Engineer: The target is a MerR family transcriptional regulator from the Terrabacteria group, possibly just one domain of it: MATERLDTEPMHVLTPPGSMPPERLYMTGDLRALTGLTRTHMDFYLREGIVQPTLRTESGYLLFDAAELETLRAVLRWREEGIAIREIRGRLGRPAAH

The starting nanobody, numbered sequentially along its chain, is: QVQLVESGGGLVQPGRSLRLSCAASGYTLSKSVTAWYRQAPGKQRELVASIFVPGEATYADSVKGRFTISRDNGKNTVYLQMNSLKPEDTAVYYCNVPSIRYWGQGTQVTVSS

Co-folded model of the target and the binder:
Amino acid sequence: MATERLDTEPMHVLTPPGSMPPERLYMTGDLRALTGLTRTHMDFYLREGIVQPTLRTESGYLLFDAAELETLRAVLRWREEGIAIREIRGRLGRPAAH
Amino acid sequence: QVQLVESGGGLVQPGRSLRLSCAASGYTLSKSVTAWYRQAPGKQRELVASIFVPGEATYADSVKGRFTISRDNGKNTVYLQMNSLKPEDTAVYYCNVPSIRYWGQGTQVTVSS
Repeated sequence: MATERLDTEPMHVLTPPGSMPPERLYMTGDLRALTGLTRTHMDFYLREGIVQPTLRTESGYLLFDAAELETLRAVLRWREEGIAIREIRGRLGRPAAH
Repeated sequence: QVQLVESGGGLVQPGRSLRLSCAASGYTLSKSVTAWYRQAPGKQRELVASIFVPGEATYADSVKGRFTISRDNGKNTVYLQMNSLKPEDTAVYYCNVPSIRYWGQGTQVTVSS
């Protein structure tokens, strides 16, 4: 805690984001529509952990926030520039499992 | 036990500058993406800028050319330099690390005559 902000003072940093204003969330279809990706390429990025969902619903639907949309846009720019997937992982801080 | 603490907000006149800081403890900011968001009263929170692991940055169109995100790895701190401030930049600014879904408490920026 921020801490002049410990329990010796009123607290506002105890748990992450419960009091934050609602943010727009996207489904995979929304991301595809906004970026022009095919289903096949979107599925590849998800399987490879290049794109990661922000949330999963109990029914299994994947939801993504604005930062993940910007991540996807960055990935697409780098791919157009010819940057290899392994280097893209480093730029995102998302190393491969293998 | 991750903490993100924003600072540097204030009241300034249009055309002036501010530098916001997001200091982290319990997490190394250079390991993943860090972002600045802002939220004006009555509006949805919007992404302002992001900095990627090697230091490349992206910006919302409304702030390009005026704002600069940067990182000092030695201080484990990400900055937002805000130049040529306008009344429409008035908002609470939040630091966020998306990979761990951690948010700071926000710092108020008010730009008014």

Analyst: All the structures and binding outcomes here come from computation, and none is a measurement.

Engineer: The first candidate has two mutations in the binder's CDR2, V53A and E56G. How does it fare?

Analyst: The pair is computed to be unfavorable. V53 lies against target R91 and shares a backbone hydrogen bond with it, while E56 forms a salt bridge with target R77 and a hydrogen bond with W78. In the candidate's different pose, A53 has no lasting contact and G56 only grazes R91. Either loss could be responsible, and the starting design remains the baseline.

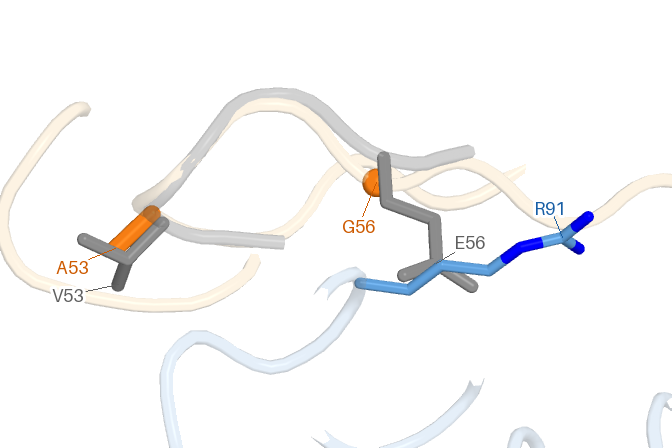
V53A and E56G near target R91, with the old binder overlaid on the new pose, old side chains gray, new ones orange and target residues blue. In every panel, a dashed line is a polar contact in that particular model; some don't hold up in repeat predictions, and the text doesn't count them.

Engineer: What about F52V, in the same loop?

Analyst: It is predicted to be very harmful. F52 rests on target A74, W78 and L92, a hydrophobic patch formed by helical residues. With valine the binder cannot be placed reliably, probably because so small a side chain leaves the patch uncovered.

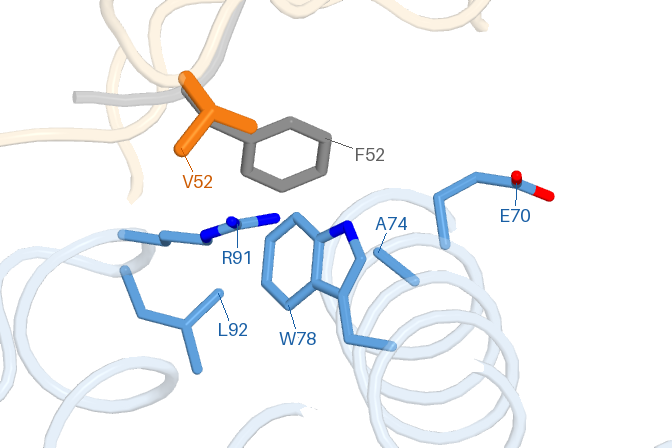
F52V overlaid on the baseline pose, with target A74, W78 and L92.

Engineer: And V33D, in CDR1?

Analyst: That is computed to be strongly unfavorable. V33 just brushes target L92, and the aspartate version has no dependable binding mode. A charge may be costly beside that nonpolar surface.

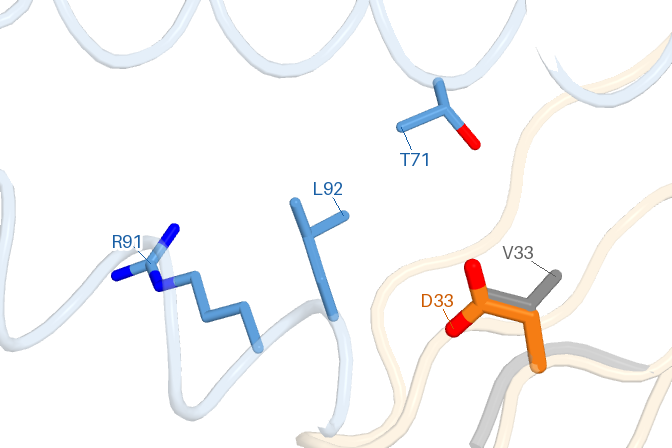
V33D overlaid on the baseline pose, with target T71, R91 and L92.

Engineer: What does K31Y do, also in CDR1?

Analyst: It is predicted to be very harmful, and the binder's placement becomes uncertain. K31 has only a glancing contact with target G93, which does not explain so large an effect.

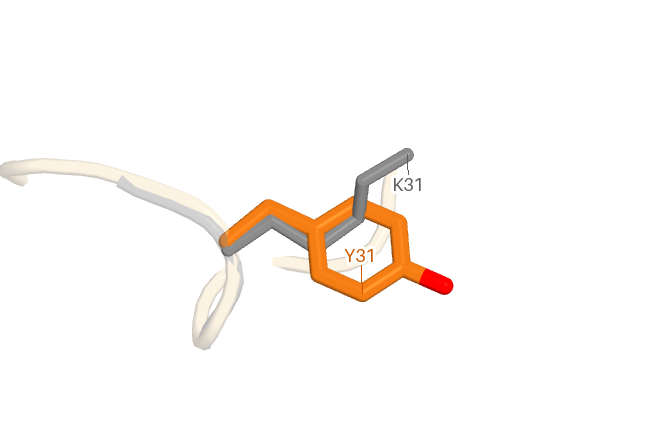
K31Y overlaid on the baseline pose, with no target residue near enough to draw.

Engineer: How does V33R compare with the baseline?

Analyst: It is computed to be unfavorable, though less so than aspartate. The binder moves, and R33 trades valine's faint contact with target L92 for a salt bridge with E70 and hydrogen bonds to T71 and the A67 backbone. Binder T58 also gains a hydrogen bond to target E70. These additions may not repay the cost of confining a large, charged side chain.

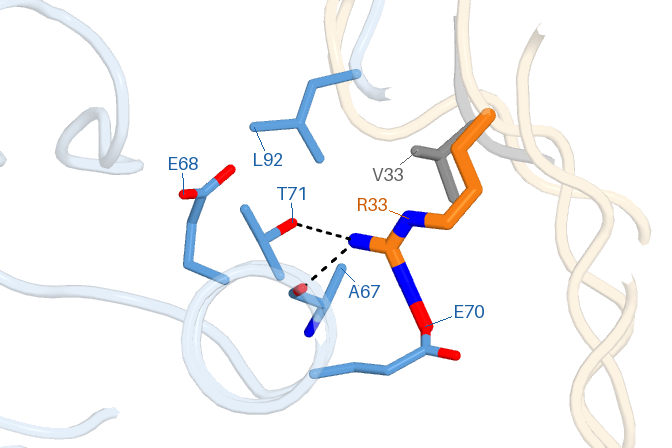
V33R with target A67, E70, T71 and L92.

Engineer: What happens with V53N?

Analyst: This mutation is predicted to be very harmful, with no trustworthy pose. Asparagine has the same backbone groups to offer target R91, so the valine side chain probably matters, whether by touching R91 or by holding the loop in shape.

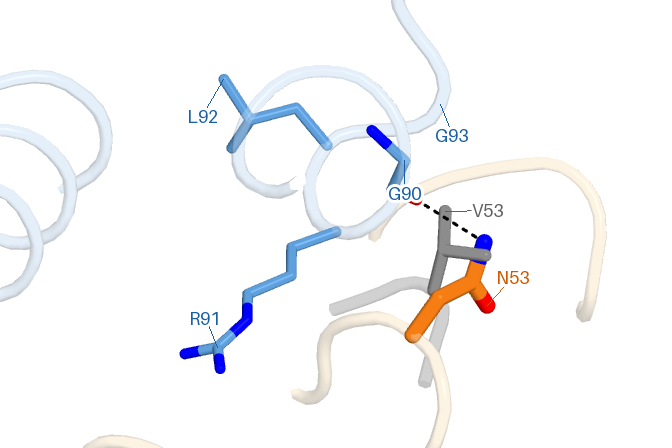
V53N with target G90, R91, L92 and G93.

Engineer: What about R101D, in CDR3?

Analyst: The charge reversal is computed to be unfavorable. R101 leans on target T54, in a strand, and hydrogen-bonds to its backbone. The aspartate candidate is not placed with any certainty, perhaps because it lacks arginine's reach and hydrogen-bond donors.

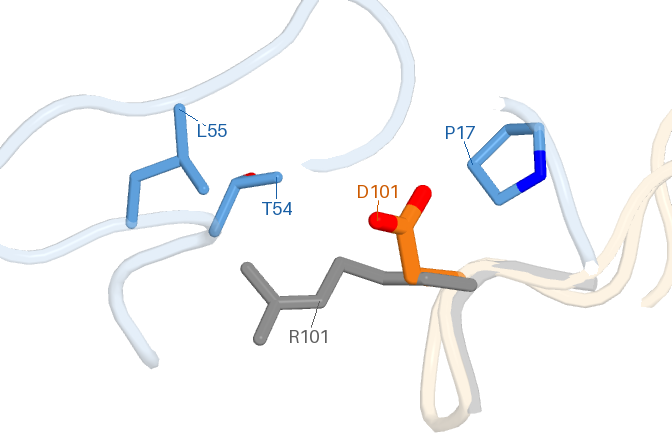
R101D overlaid on the baseline pose, with target P17, T54 and L55.

Engineer: How do F52L and P54S do together?

Analyst: They are predicted to be very harmful. The ring over target A74, W78 and L92 goes, as does the proline against target R91, and no reliable complex emerges. The result echoes F52V, but the serine could share the blame.

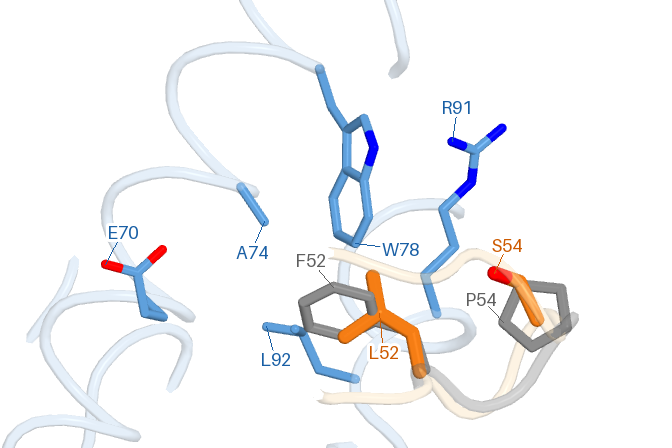
F52L and P54S overlaid on the baseline pose, with target A74, W78, R91 and L92.

Engineer: And V33I in CDR1 with Y102L in CDR3?

Analyst: This pair is computed to be favorable and becomes the baseline. I33 settles against target T71, whereas valine only skimmed L92. L102 gives up tyrosine's contact with target P16 and lightly touches L14. The extra carbon at binder position 33 may fill a gap, but neither mutation can be credited alone.

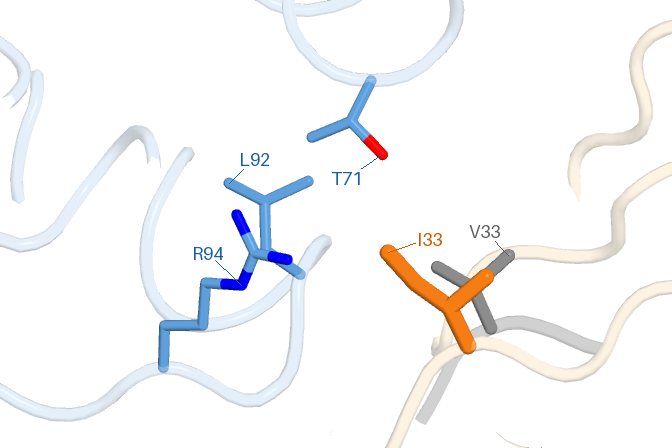
V33I with target T71, L92 and R94.

Engineer: What does F52W do on that baseline?

Analyst: It is predicted to be very harmful. F52 now nestles among target T71, A74, W78 and L92, and tryptophan leaves the pose unresolved. Since smaller and larger replacements both fare badly, the site appears closely matched to phenylalanine.

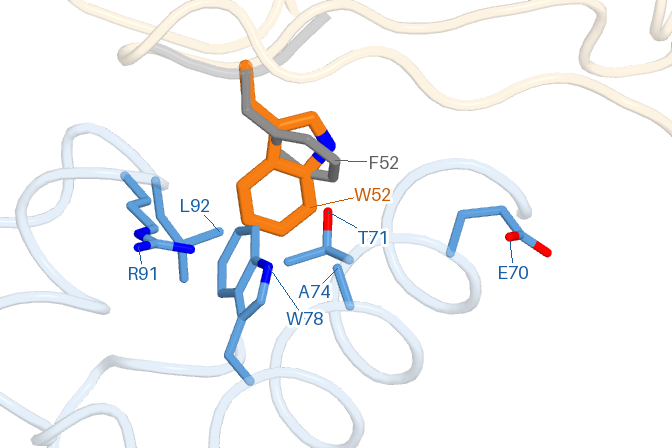
F52W overlaid on the baseline pose, with target T71, A74, W78 and L92.

Engineer: What about E56L?

Analyst: It is computed to be strongly unfavorable, with no credible placement. Leucine could still lie against target W78, but it can neither hydrogen-bond to it nor pair with R77. That suggests glutamate's polar end matters here.

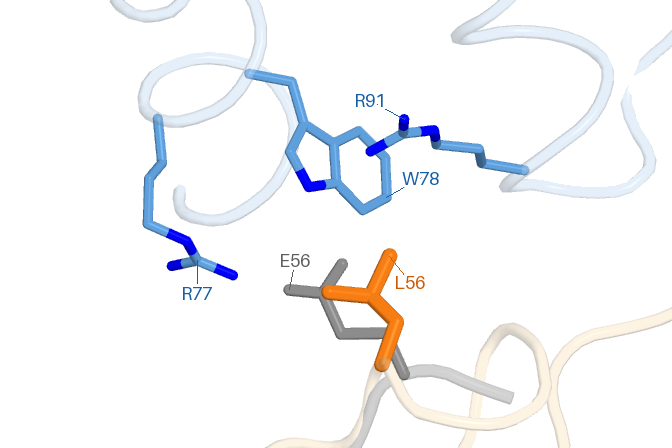
E56L overlaid on the baseline pose, with target R77, W78 and R91.

Engineer: How does the combination of I33E and R101S fare?

Analyst: It is predicted to be very harmful. It replaces the side chain against target T71 and the one bonded to the T54 backbone, and the binding mode becomes uncertain. Both positions also suffer in earlier candidates, so either could be the cause.

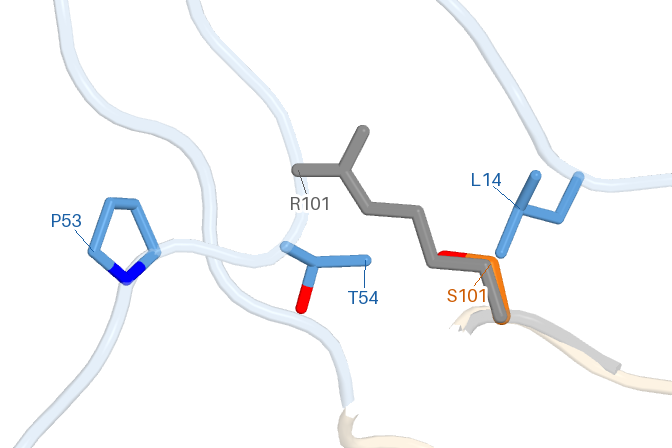
R101S overlaid on the baseline pose, with target L14, P53 and T54.

Engineer: And K31T?

Analyst: That is computed to be strongly unfavorable, again without a dependable pose. Lysine's slight contact with target G93 explains this no better than it explains K31Y. Its charge or its effect on CDR1 shape might matter, but that is a guess.

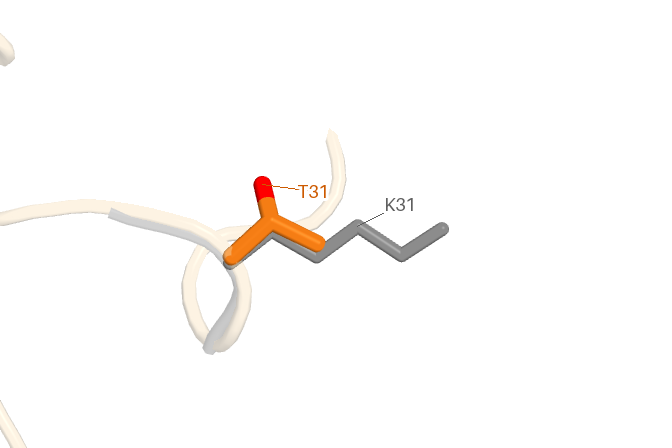
K31T overlaid on the baseline pose, with no target residue within drawing range.

Engineer: What happens with P54V, in CDR2?

Analyst: It is predicted to be very harmful. Yet V54 keeps proline's contact with target R91 and adds a backbone hydrogen bond to it, while binder V53 gains contact with target L92. The contacts do not account for the outcome.

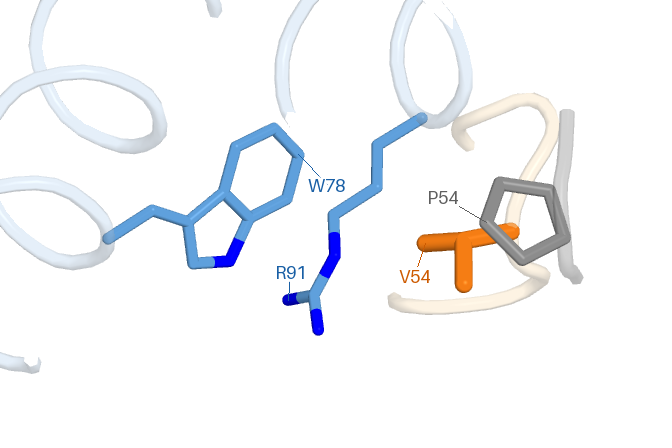
P54V with target W78 and R91.

Engineer: What about P54L with L102M?

Analyst: The pair is computed to be unfavorable. The binder shifts, with L54 still against target R91 and V53 reaching target L92. M102 loses even leucine's light touch on target L14. These small changes do not show which mutation is at fault.

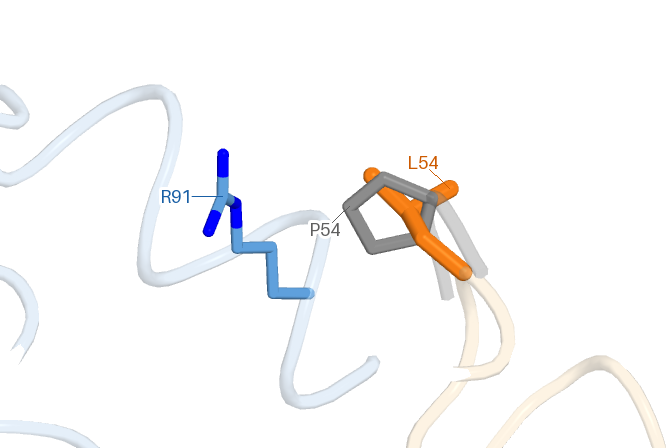
P54L with target R91.

Engineer: How does I33L compare?

Analyst: It is predicted to be very harmful. Isoleucine sits against target T71, but its isomer yields no reliable pose. Being hydrophobic seems insufficient here, and the branching next to the backbone that valine and isoleucine share may be what fits.

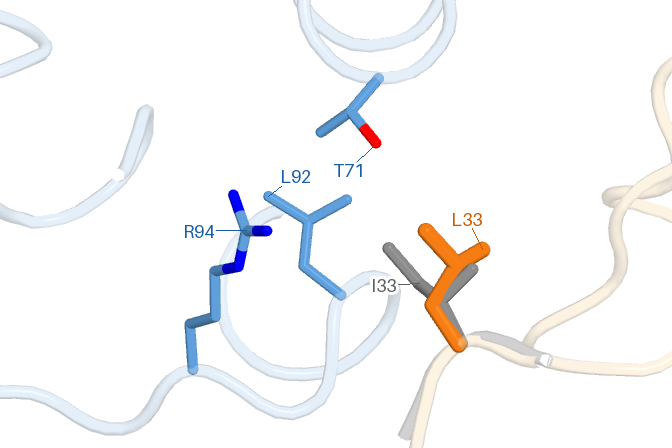
I33L overlaid on the baseline pose, with target T71, L92 and R94.

Engineer: What does P54Y do?

Analyst: It is predicted to be helpful, and this candidate becomes the baseline. Proline touches only target R91, while tyrosine spreads across E87, G90 and R91. A broad ring may cover this helix surface in a way valine and leucine cannot. Binder E56 also trades its bonds to target R77 and W78 for a salt bridge with R91, which brings it near the like-charged E87.

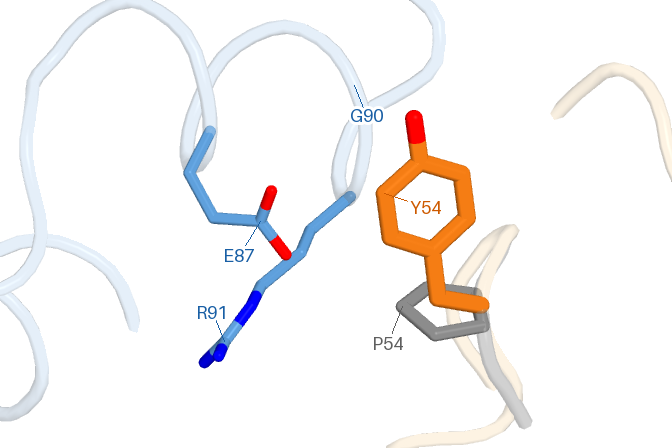
P54Y with target E87, G90 and R91.

Engineer: And F52Y together with E56Y?

Analyst: They are computed to be strongly unfavorable, leaving the placement in doubt. Y52 would bring a hydroxyl to the largely nonpolar site around target A74, W78 and L92, and Y56 cannot keep the salt bridge with target R91. Their effects cannot be separated.

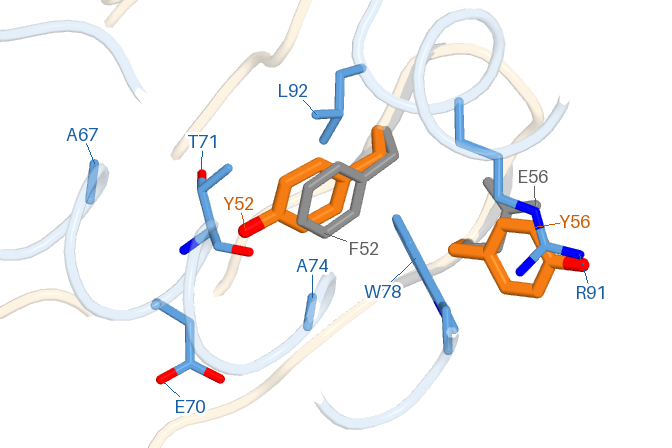
F52Y and E56Y overlaid on the baseline pose, with target A74, W78, R91 and L92.

Engineer: What about P98R, in CDR3?

Analyst: It is computed to be favorable and is carried forward. Proline only grazes target A67, whereas arginine lies along it and forms salt bridges with D65 and E68. Those acids probably outweigh the nearby positive charge of target R94.

The pose adjusts too. Binder I33 meets target L92, and framework Y37 gains a hydrogen bond to target D65 and rests on A67. Binder Y54 and E56 move away from target E87, and E56 returns to R77 and W78.

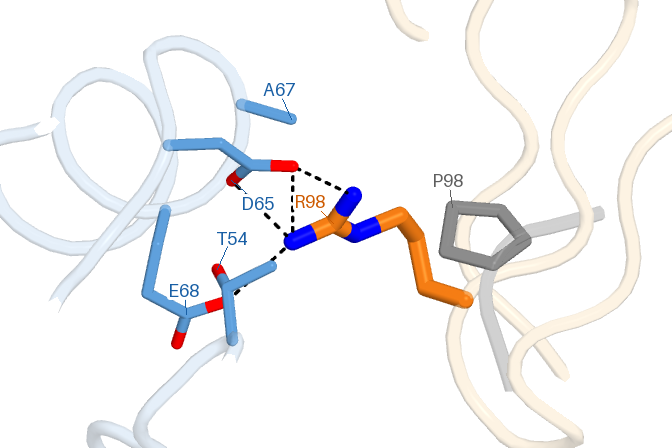
P98R with target D65, A67 and E68.

Engineer: Which design is best overall?

Analyst: The one carrying V33I, P54Y, P98R and Y102L. It is predicted to be far more favorable than the start, and its interface is modelled with confidence. Its sequence is: QVQLVESGGGLVQPGRSLRLSCAASGYTLSKSITAWYRQAPGKQRELVASIFVYGEATYADSVKGRFTISRDNGKNTVYLQMNSLKPEDTAVYYCNVRSIRLWGQGTQVTVSS

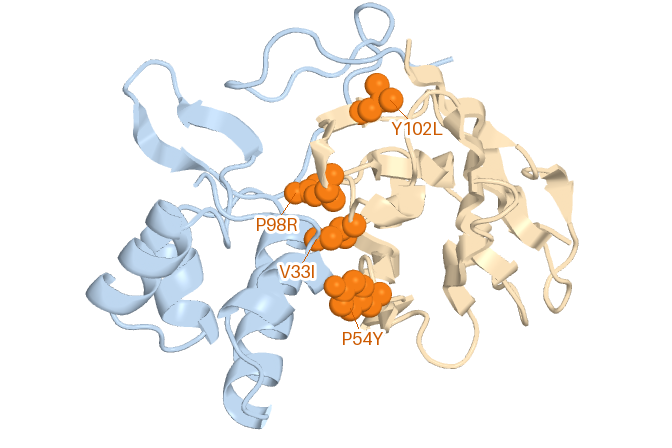
The final complex, with the target pale blue, the binder pale orange and side chains that differ from the start as orange spheres.

Engineer: What does this target want from a binder?

Analyst: In CDR2, the predictions favor phenylalanine at 52 against target T71, A74, W78 and L92, valine at 53 beside target R91, tyrosine at 54 over target G90 and R91, and glutamate at 56 near a target arginine. In CDR1 they favor isoleucine or valine at 33 and, for unclear reasons, lysine at 31. In CDR3 they favor arginine at 98 for target D65 and E68, and at 101 for the backbone of target P53 and T54. Leucine at 102 has no demonstrated benefit of its own.

The binder's framework also contributes, though no mutation probes it. Y37 and L47 cover the area around target A67, while Q39, Q44 and R45 meet the target loop from P21 to E23, where R45 forms a salt bridge.

The predictions argue against resizing binder F52, putting a charge or leucine at 33, making 53 polar, placing valine at 54, removing the acid at 56 or reversing the charge at 101. They also caution that added contacts alone do not make a candidate better.